The starting design is an antibody Fv set against a Staphylococcaceae protein of the glyoxalase/bleomycin resistance/extradiol dioxygenase family. Every structure and binding effect described here is a computed prediction, and none has been measured in a lab.

Target: MFNVIPYFNYQNTLQALEFYETKLGATNVQKVMGDSEMFKDMPEEYKMPEEVAKNFVMNASFTLLDKTFMASDTWGNRDINNEGAQVCFIFDGNDEEAVNRVKDLFQKAELAGCKIPMPLGPTEWTNLYGSFTDPFGVSWMASAE

Starting design: VH: QVQLVQSGAEVKKPGSSVKVSCKASGYTIRKYVIHWVRQAPGQGLEWIGYILLGFDMIEYNQKFKDKATITADESTNTAYMELSSLRSEDTAVYYCARLKKKEDYWGQGTLVTVSS VL: DIQMTQSPSTLSASVGDRVTITCSASSSLEEVHWYQQKPGKAPKLLIYTTDELQSGVPARFSGSGSGTEFTLTISSLQPDDFATYYCHQDKYIPYTFGQGTKVEVK

Predicted structure:
């Protein structure tokens, strides 16, 4: 049996996690930092200096709308381009609690200054659909079924 | 003896660029972070970014992302910071530094003056 | 960005005085570092990880604090201590310094 978990790289994962938790209502934020004791036996040539390792996210997880996401800091100096992939929350459009939670998420995203390419609302194929792009370039969609 | 020796003061015209060097001695720069910090006349300290060459990591303060380019050359044991499209507000002393617990080392600073 | 606000900006004191400088962060931090700078010189690390003295720093210097409030204390000011002091955070990029506290002769 297999599961799929969306996994994101960020140039500054601590900043992204702070944003998701404090602005979008993400929960269950857990982090494994580069200075974790689990890496104590790593060969010295692969150990980062403490001043970087203490802030480097080797692996993290968080929960948004009951789903788990994972993240880590990117290796090397490069731009992160998320334009080709999006997260889409599928929910029951007749479930009043789910609808309210999606509306709440989109309201939080708007207040936090996310780009809103598609305001939450009805479309030709569903009674509630929308998308927003966070400051890190990750696009989040919601679509009622 | 760990030492960071920076290139000399520069006087530049607006719109030009300057490349400040920071030569390390007493250690090899590959596995140590080198920070760049500036101080405008009469002002406080401002962090520009760092390079950690051995892990191919370069981090910038977004304020300077389009202004500063940080590089290093392991073969000469030297870090560099290039400032582009210079303006008068870029006038400052620029420091390189190795900021390890119990062992901070700073270059002597490089004054970059931007004037017509 | 994490704002680091020092108080006071300028402090006039005499040799022998107890000097206290505070640093307020705009978000909770696990630690701060304190630097000393004299005119025309590079900064020098005094205290790292909030309360650990750098090698060669006299015992009259001490640091404390947690969360958003941090303090540098000089128990008995000496002539060599007239300088500008900066708090610094290196948890969140961009790393930031306080605006500085100048300790000058009364």
């Amino acid at each position: 049996m297999f599961n799929v978990i969306p996994y994101f790289n960020y140039q500054n994962t601590l900043q992204a996690l702070e944003f998701y938790e404090t602005k979008l209502g993400a929960t269950n934020v857990q982090k494994v930092m580069g200075d974790s004791e689990m890496f104590k036996d790593m060969p010295e040539e692969y150990k980062m200096p403490e001043e970087v390792a203490k802030n480097f996210v080797m692996n993290a997880s968080f929960t948004l709308l009951d789903k788990t996401f994972m993240a880590s800091d990117t290796w090397g100096n490069r731009d992160i381009n998320n334009e080709g992939a999006q997260v889409c929350f599928i929910f029951d459009g007749n479930d009043e609690e789910a609808v309210n939670r999606v509306k709440d998420l989109f309201q939080k995203a708007e207040l936090a200054g996310c780009k809103i390419p598609m305001p939450l609302g009805p479309t030709e194929w569903t009674n509630l659909y929308g998308s927003f792009t966070d400051p890190f370039g990750v696009s989040w969609m919601a679509s009622a079924e | 003896q760990v030492q960071l020796v920076q290139s000399g003061a520069e006087v530049k015209k607006p719109g030009s660029s300057v490349k400040v060097s920071c030569k390390a001695s007493g250690y090899t720069i590959r596995k140590y972070v080198i920070h760049w910090v500036r101080q405008a006349p009469g002002q406080g300290l401002e962090w520009i970014g760092y390079i950690l060459l051995g892990f191919d990591m370069i981090e910038y303060n977004q304020k300077f992302k389009d202004k500063a380019t940080i590089t290093a050359d392991e073969s000469t044991n030297t870090a560099y910071m290039e400032l582009s499209s210079l303006r008068s507000e870029d006038t400052a002393v620029y420091y390189c530094a190795r900021l390890k617990k119990k062992e901070d080392y700073w270059g002597q600073g490089t004054l970059v003056t931007v004037s017509s | 960005d994490i704002q680091m606000t020092q108080s006071p900006s300028t402090l006039s004191a005499s040799v022998g005085d107890r000097v206290t400088i505070t640093c307020s962060a705009s978000s909770s931090l696990e630690e701060v570092h304190w630097y000393q700078q004299k005119p025309g010189k590079a900064p020098k690390l005094l205290i790292y990880t909030t309360d650990e003295l750098q090698s060669g720093v006299p015992a009259r210097f001490s640091g404390s604090g947690s969360g958003t409030e941090f303090t540098l204390t000089i128990s008995s000011l000496q002539p060599d201590d007239f300088a500008t002091y900066y708090c610094h955070q290196d948890k969140y990029i961009p790393y930031t310094f306080g605006q500085g506290t100048k300790v000058e002769v009364k």

H: and L: mark the binder's heavy and light chains, and unprefixed residues belong to the target. Numbering runs sequentially along each chain rather than following an antibody scheme.

The heavy chain covers the target's stretch from E44 to F56. H:K31 hydrogen bonds to the backbone of E44 and E45, and H:H35 to E51. In CDR-H2, H:Y50, H:L52, H:F55 and H:M57 lie against a largely nonpolar surface running from Y46 through P49 to V52 and F56. On the light chain, L:E31 and L:D90 both form salt bridges with K54. Each step modifies the best design so far, called the template.

## Step 1: L:E31D and L:K91Y

L:E31, in CDR-L1, pairs with K54, while L:K91, in CDR-L3, only grazes L14 and N55. The two substitutions probably leave the binder holding the target more tightly, and this design becomes the template.

The shorter L:D31 loses the salt bridge, but L:Y91 rests against L14, K54 and N55 and makes a backbone hydrogen bond to N55. L:Y95 also gains a hydrogen bond to N55, while L:D90 loses its own. A broad ring filling space that lysine hardly used is a plausible explanation, though neither substitution is tested alone.

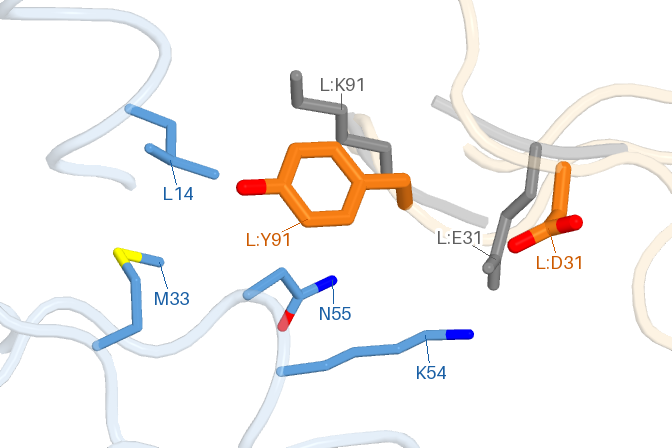
L:K91Y and L:E31D near L14, M33, K54 and N55, with old side chains in gray, new ones in orange and target residues in blue. Here and below, any dashes link polar atoms that lie close in one sampled model; the text goes by what most predictions agree on, which may be fewer bonds.

## Step 2: H:I58L, H:K102G and L:Q54E

H:I58 sits against N77, whereas H:K102 in CDR-H3 and L:Q54 in CDR-L2 have no lasting contact with the target. The predicted binding verdict is an improvement, so all three carry forward.

H:L58 still meets N77, the other two remain off the interface, and H:F55 now reaches P49. CDR-H2 may be settling a little differently, but the contacts do not show which substitution helps.

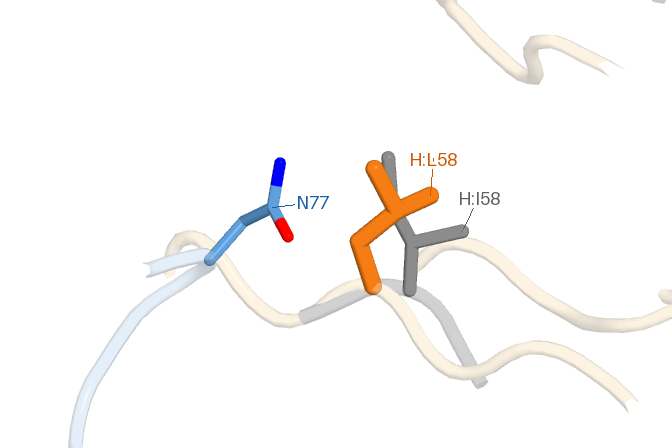
H:I58L beside the target's N77.

## Step 3: H:F55N, H:D56Y and H:L58G

H:F55 covers Y46 through P49, H:D56 lies by G76 and the backbone of N77, and H:L58 touches N77. Against the template, these substitutions are predicted to make a far poorer binder, and they are dropped.

The complex cannot be modelled reliably, so there are no new contacts to read. Removing both an aromatic ring and a leucine plausibly strips CDR-H2 of much of its packing surface.

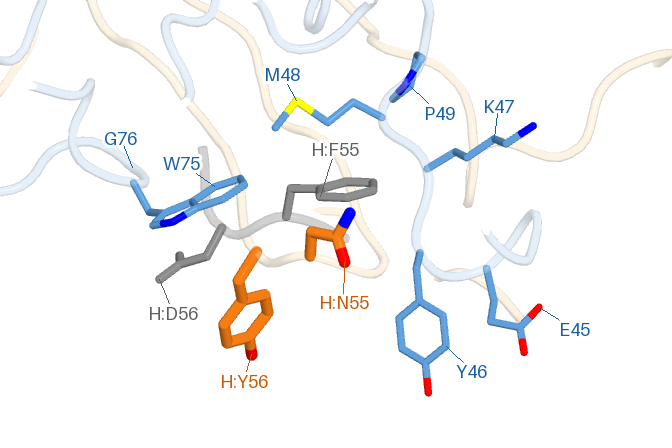
H:F55N and H:D56Y with the target's E45 to P49, W75 and G76.

## Step 4: L:I93K

L:I93, in CDR-L3, makes a backbone hydrogen bond to N12. Lysine here probably tightens binding, and it joins the template.

L:K93 only brushes N12 and N55, so the contacts do not explain the gain. A partly exposed position may simply suit a polar side chain better than isoleucine.

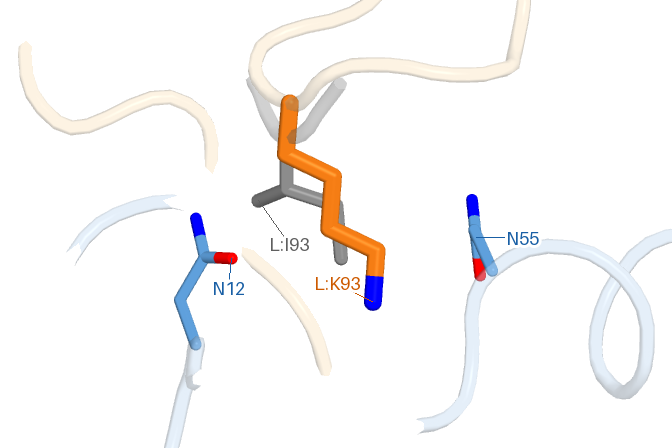
L:I93K near the target's N12 and N55.

## Step 5: L:D90T

L:D90 supplies the remaining salt bridge to K54. The computed verdict on threonine is that binding worsens, so aspartate stays.

L:T90 makes a backbone hydrogen bond to N55 but has no charge to offer K54, and L:Y91 loses its contact with that lysine too. This single substitution suggests that the acid both pairs with K54 and holds it against the neighbouring ring.

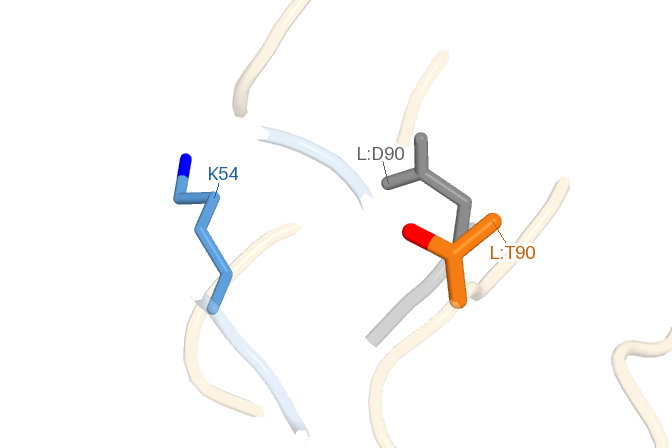
L:D90T beside the target's K54.

## Step 6: H:L52T, H:D56N and H:L58Y

H:L52 leans on P49, H:D56 now just skims G76, and H:L58 meets N77. The predicted result is a much poorer binder than the template, which is kept.

H:T52 hardly reaches P49 or V52, H:N56 makes no stable contact, and H:Y58 stays on N77. New salt bridges join H:R98 to E51 and H:K100 to E50, and H:V33 touches P49. However, H:H35 loses its bond to E51, and L:Y91 comes away from K54 and N55. Weaker nonpolar packing at P49 may shift the whole Fv, at a cost the added charge pairs do not repay.

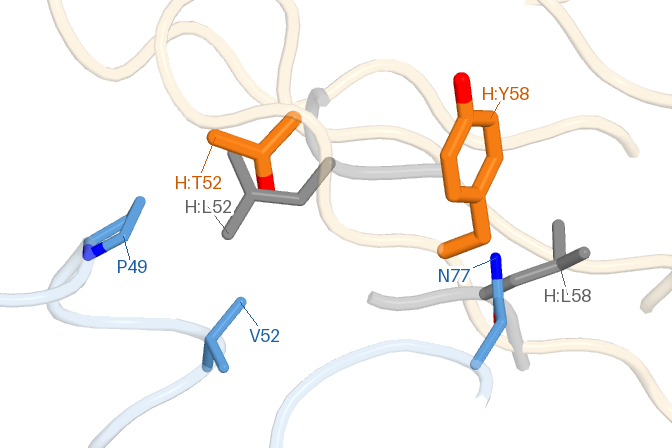
H:L58Y and H:L52T with the target's P49, V52 and N77.

## Step 7: H:K31N, H:F55W and L:Y95F

H:K31, in CDR-H1, bonds to the backbone of E45. H:F55 contacts Y46 through P49 and also W75, and L:Y95 hydrogen bonds to N55. Together these substitutions probably loosen binding a great deal, and none is retained.

H:W55 touches the same residues as phenylalanine did. H:N31 only grazes P49, L:F95 lacks the hydroxyl for bonding to N55, and L:Y91 slips off K54. The lost hydrogen bonds are likely contributors, although the larger tryptophan cannot be excluded.

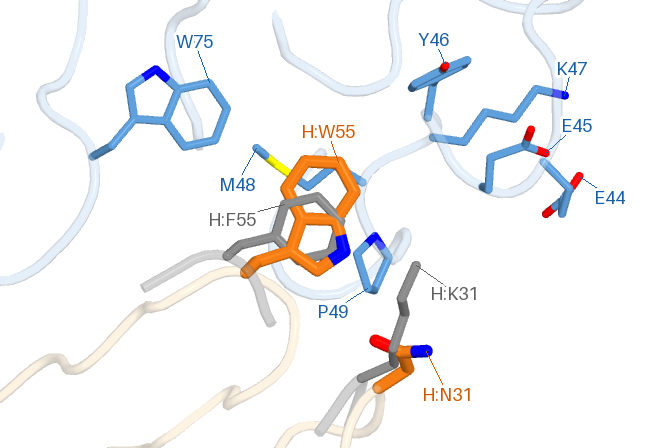
H:F55W and H:K31N with the target's E44 to P49 and W75.

## Step 8: H:L58P, H:L99I and L:Y91S

H:L58 rests on N77, H:L99 in CDR-H3 lightly touches E51, and L:Y91 spans L14, K54 and N55. The modelled verdict is a large loss of binding, so the template stands.

No trustworthy binding arrangement emerges. Serine is too small to replace the tyrosine ring, and proline may distort CDR-H2. Either could account for the loss.

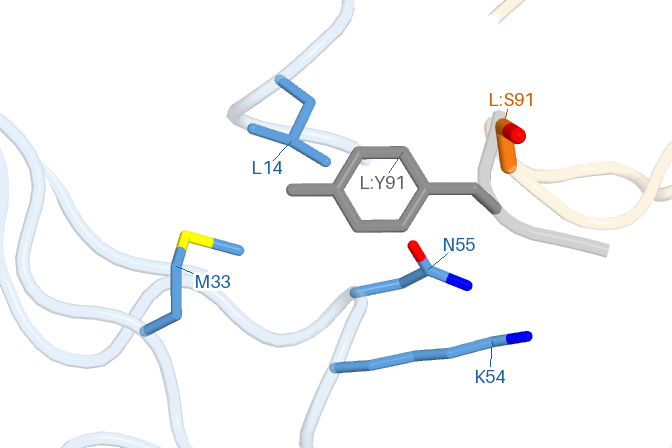
L:Y91S with the target's L14, M33, K54 and N55.

## Step 9: H:L52I, H:D56P and L:Y91F

H:L52 contacts P49, H:D56 skims G76, and L:Y91 lies across L14, K54 and N55. Compared with the template, this set is expected to give a poorer binder, and it is discarded.

H:I52 and H:P56 keep similar contacts. L:F91 retains L14 and N55, including the backbone bond, but loses K54, to which L:D90 gains a backbone hydrogen bond. H:F55 moves off Y46 and K47 toward V52. Even these modest changes seem to unseat both rings somewhat, with no single cause isolated.

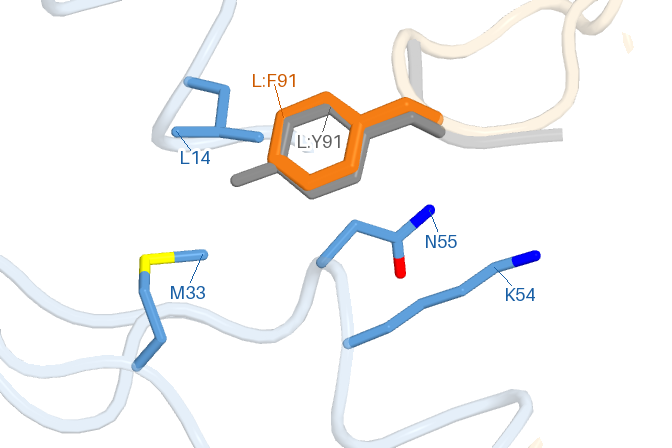
L:Y91F with the target's L14, M33, K54 and N55.

## Step 10: H:D56N

H:D56 has only a glancing contact with G76. Asparagine probably leaves binding about as tight as before, and the template is unchanged.

H:N56 brushes W75 and G76, so the negative charge appears dispensable. This also points to the other substitutions in step 6 as the likelier source of that loss.

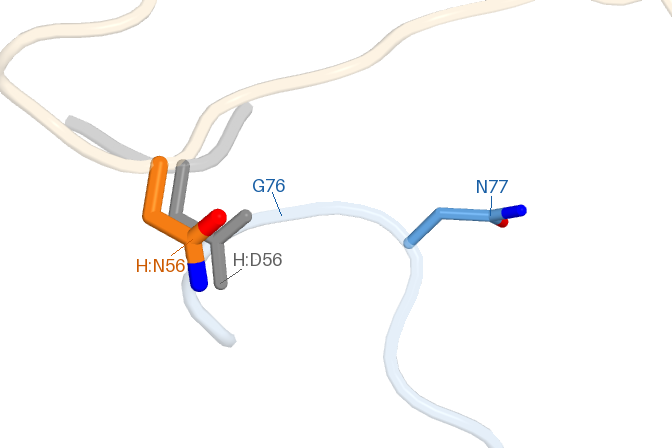
H:D56N near the target's G76 and N77.

## Step 11: H:I34M

H:I34, in CDR-H1, makes no persistent target contact. The predicted verdict is that binding holds steady, and isoleucine is kept.

H:M34 does not engage the target either. This position typically faces the antibody's core, where methionine is a common fit.

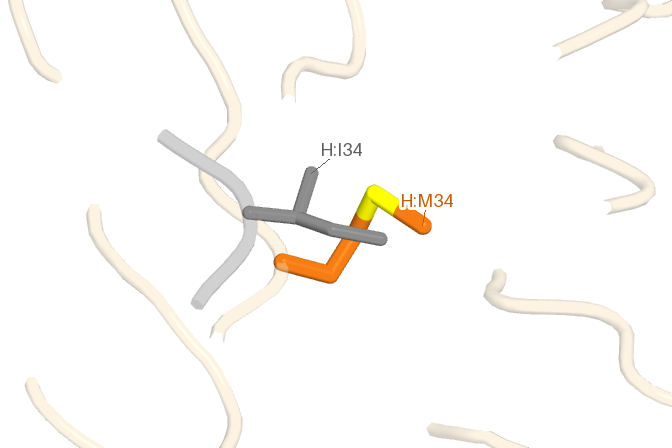
H:I34M, with no target residue close enough to draw.

## Step 12: H:L58F and H:K100P

H:L58 lies against N77, and H:K100 in CDR-H3 just reaches E51. The pair is predicted to leave the binder about level with the template and is not adopted.

H:F58 keeps the N77 contact, and H:P100 remains marginal at E51. There seems to be room for a ring at H:58, which makes H:L52T the leading, though unproven, suspect in step 6.

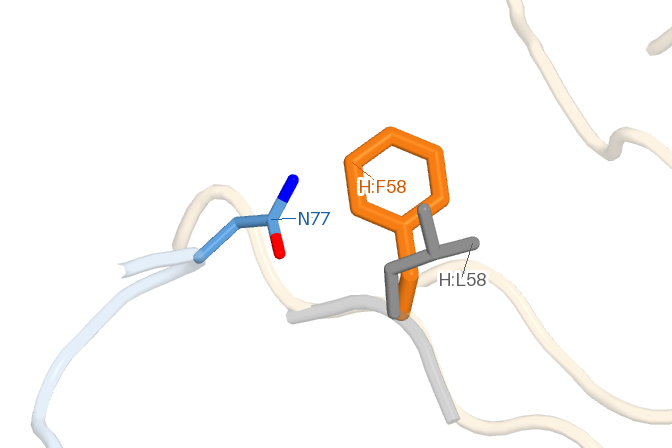
H:L58F beside the target's N77.

## Step 13: H:K101D

H:K101, in CDR-H3, has no steady partner on the target. Reversing its charge probably leaves binding much the same, so the template carries on.

H:D101 finds no partner either, consistent with a position outside the interface.

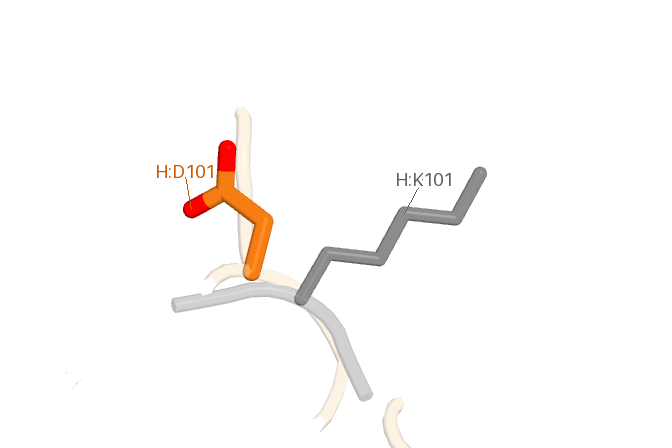
H:K101D, with no target residue near enough to show.

## Step 14: H:F55Y and L:Y91K

H:F55 covers Y46 through P49 and W75, while L:Y91 covers L14, K54 and N55. The computed verdict is far weaker binding, and both substitutions are set aside.

H:Y55 adds a hydrogen bond to the backbone of K47 but loses W75. L:K91 scarcely meets L14 and N55, and L:Y95 loses its bond to N55. New contacts from L:D90 to N55 and from L:Y92 to Q15 and E18 do not compensate. Losing the ring at L:91 fits the pattern of steps 1 and 8, although the extra hydroxyl at H:55 may also hurt.

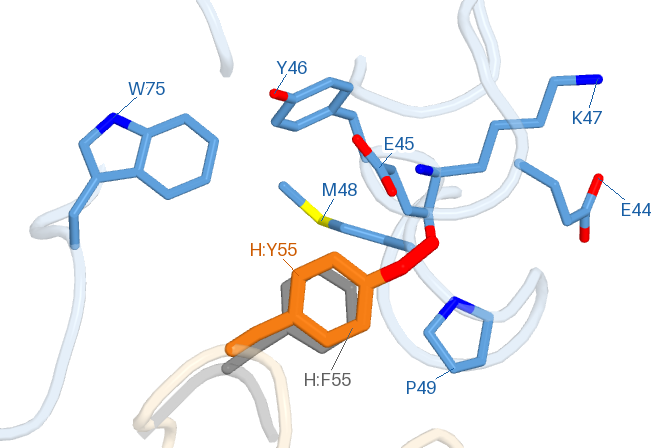
H:F55Y with the target's E44 to P49 and W75.

## The resulting design

The best design is the template from step 4, carrying H:I58L, H:K102G, L:E31D, L:Q54E, L:K91Y and L:I93K. It is predicted to bind far better than the start, with moderate confidence in the modelled interface.

Final design: VH: QVQLVQSGAEVKKPGSSVKVSCKASGYTIRKYVIHWVRQAPGQGLEWIGYILLGFDMLEYNQKFKDKATITADESTNTAYMELSSLRSEDTAVYYCARLKKGEDYWGQGTLVTVSS VL: DIQMTQSPSTLSASVGDRVTITCSASSSLEDVHWYQQKPGKAPKLLIYTTDELESGVPARFSGSGSGTEFTLTISSLQPDDFATYYCHQDYYKPYTFGQGTKVEVK

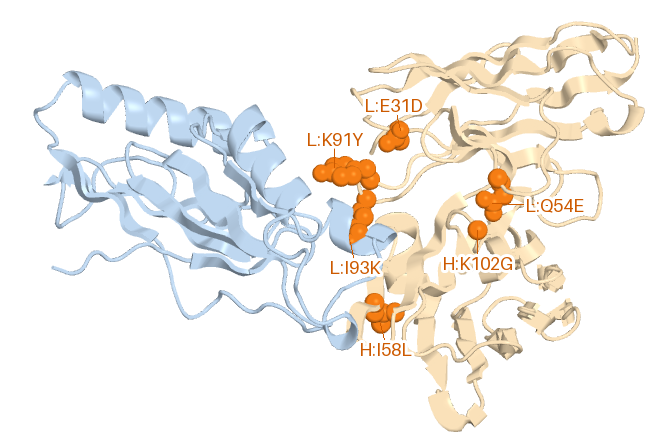
The final complex, with the target in pale blue, the binder in pale orange and side chains that differ from the start as orange spheres.

The predictions favor nonpolar CDR-H2 side chains over the Y46 to F56 surface, with phenylalanine at H:55 and leucine at H:52, alongside the unvaried H:Y50 and H:M57. Around K54 and N55, they favor an acid at L:90, tyrosines at L:91 and L:95, and lysine over isoleucine at L:93. The hydrogen bonds from H:K31 to E45 and from H:H35 to E51 also look worth keeping. Only the preferences at L:90 and L:93 rest on single substitutions.

There appears to be latitude for leucine or phenylalanine at H:58, aspartate or asparagine at H:56, and changes at H:34, H:100 and H:101. The predictions argue against neutralizing L:90, removing the rings at H:55 or L:91, or trading close packing for new salt bridges.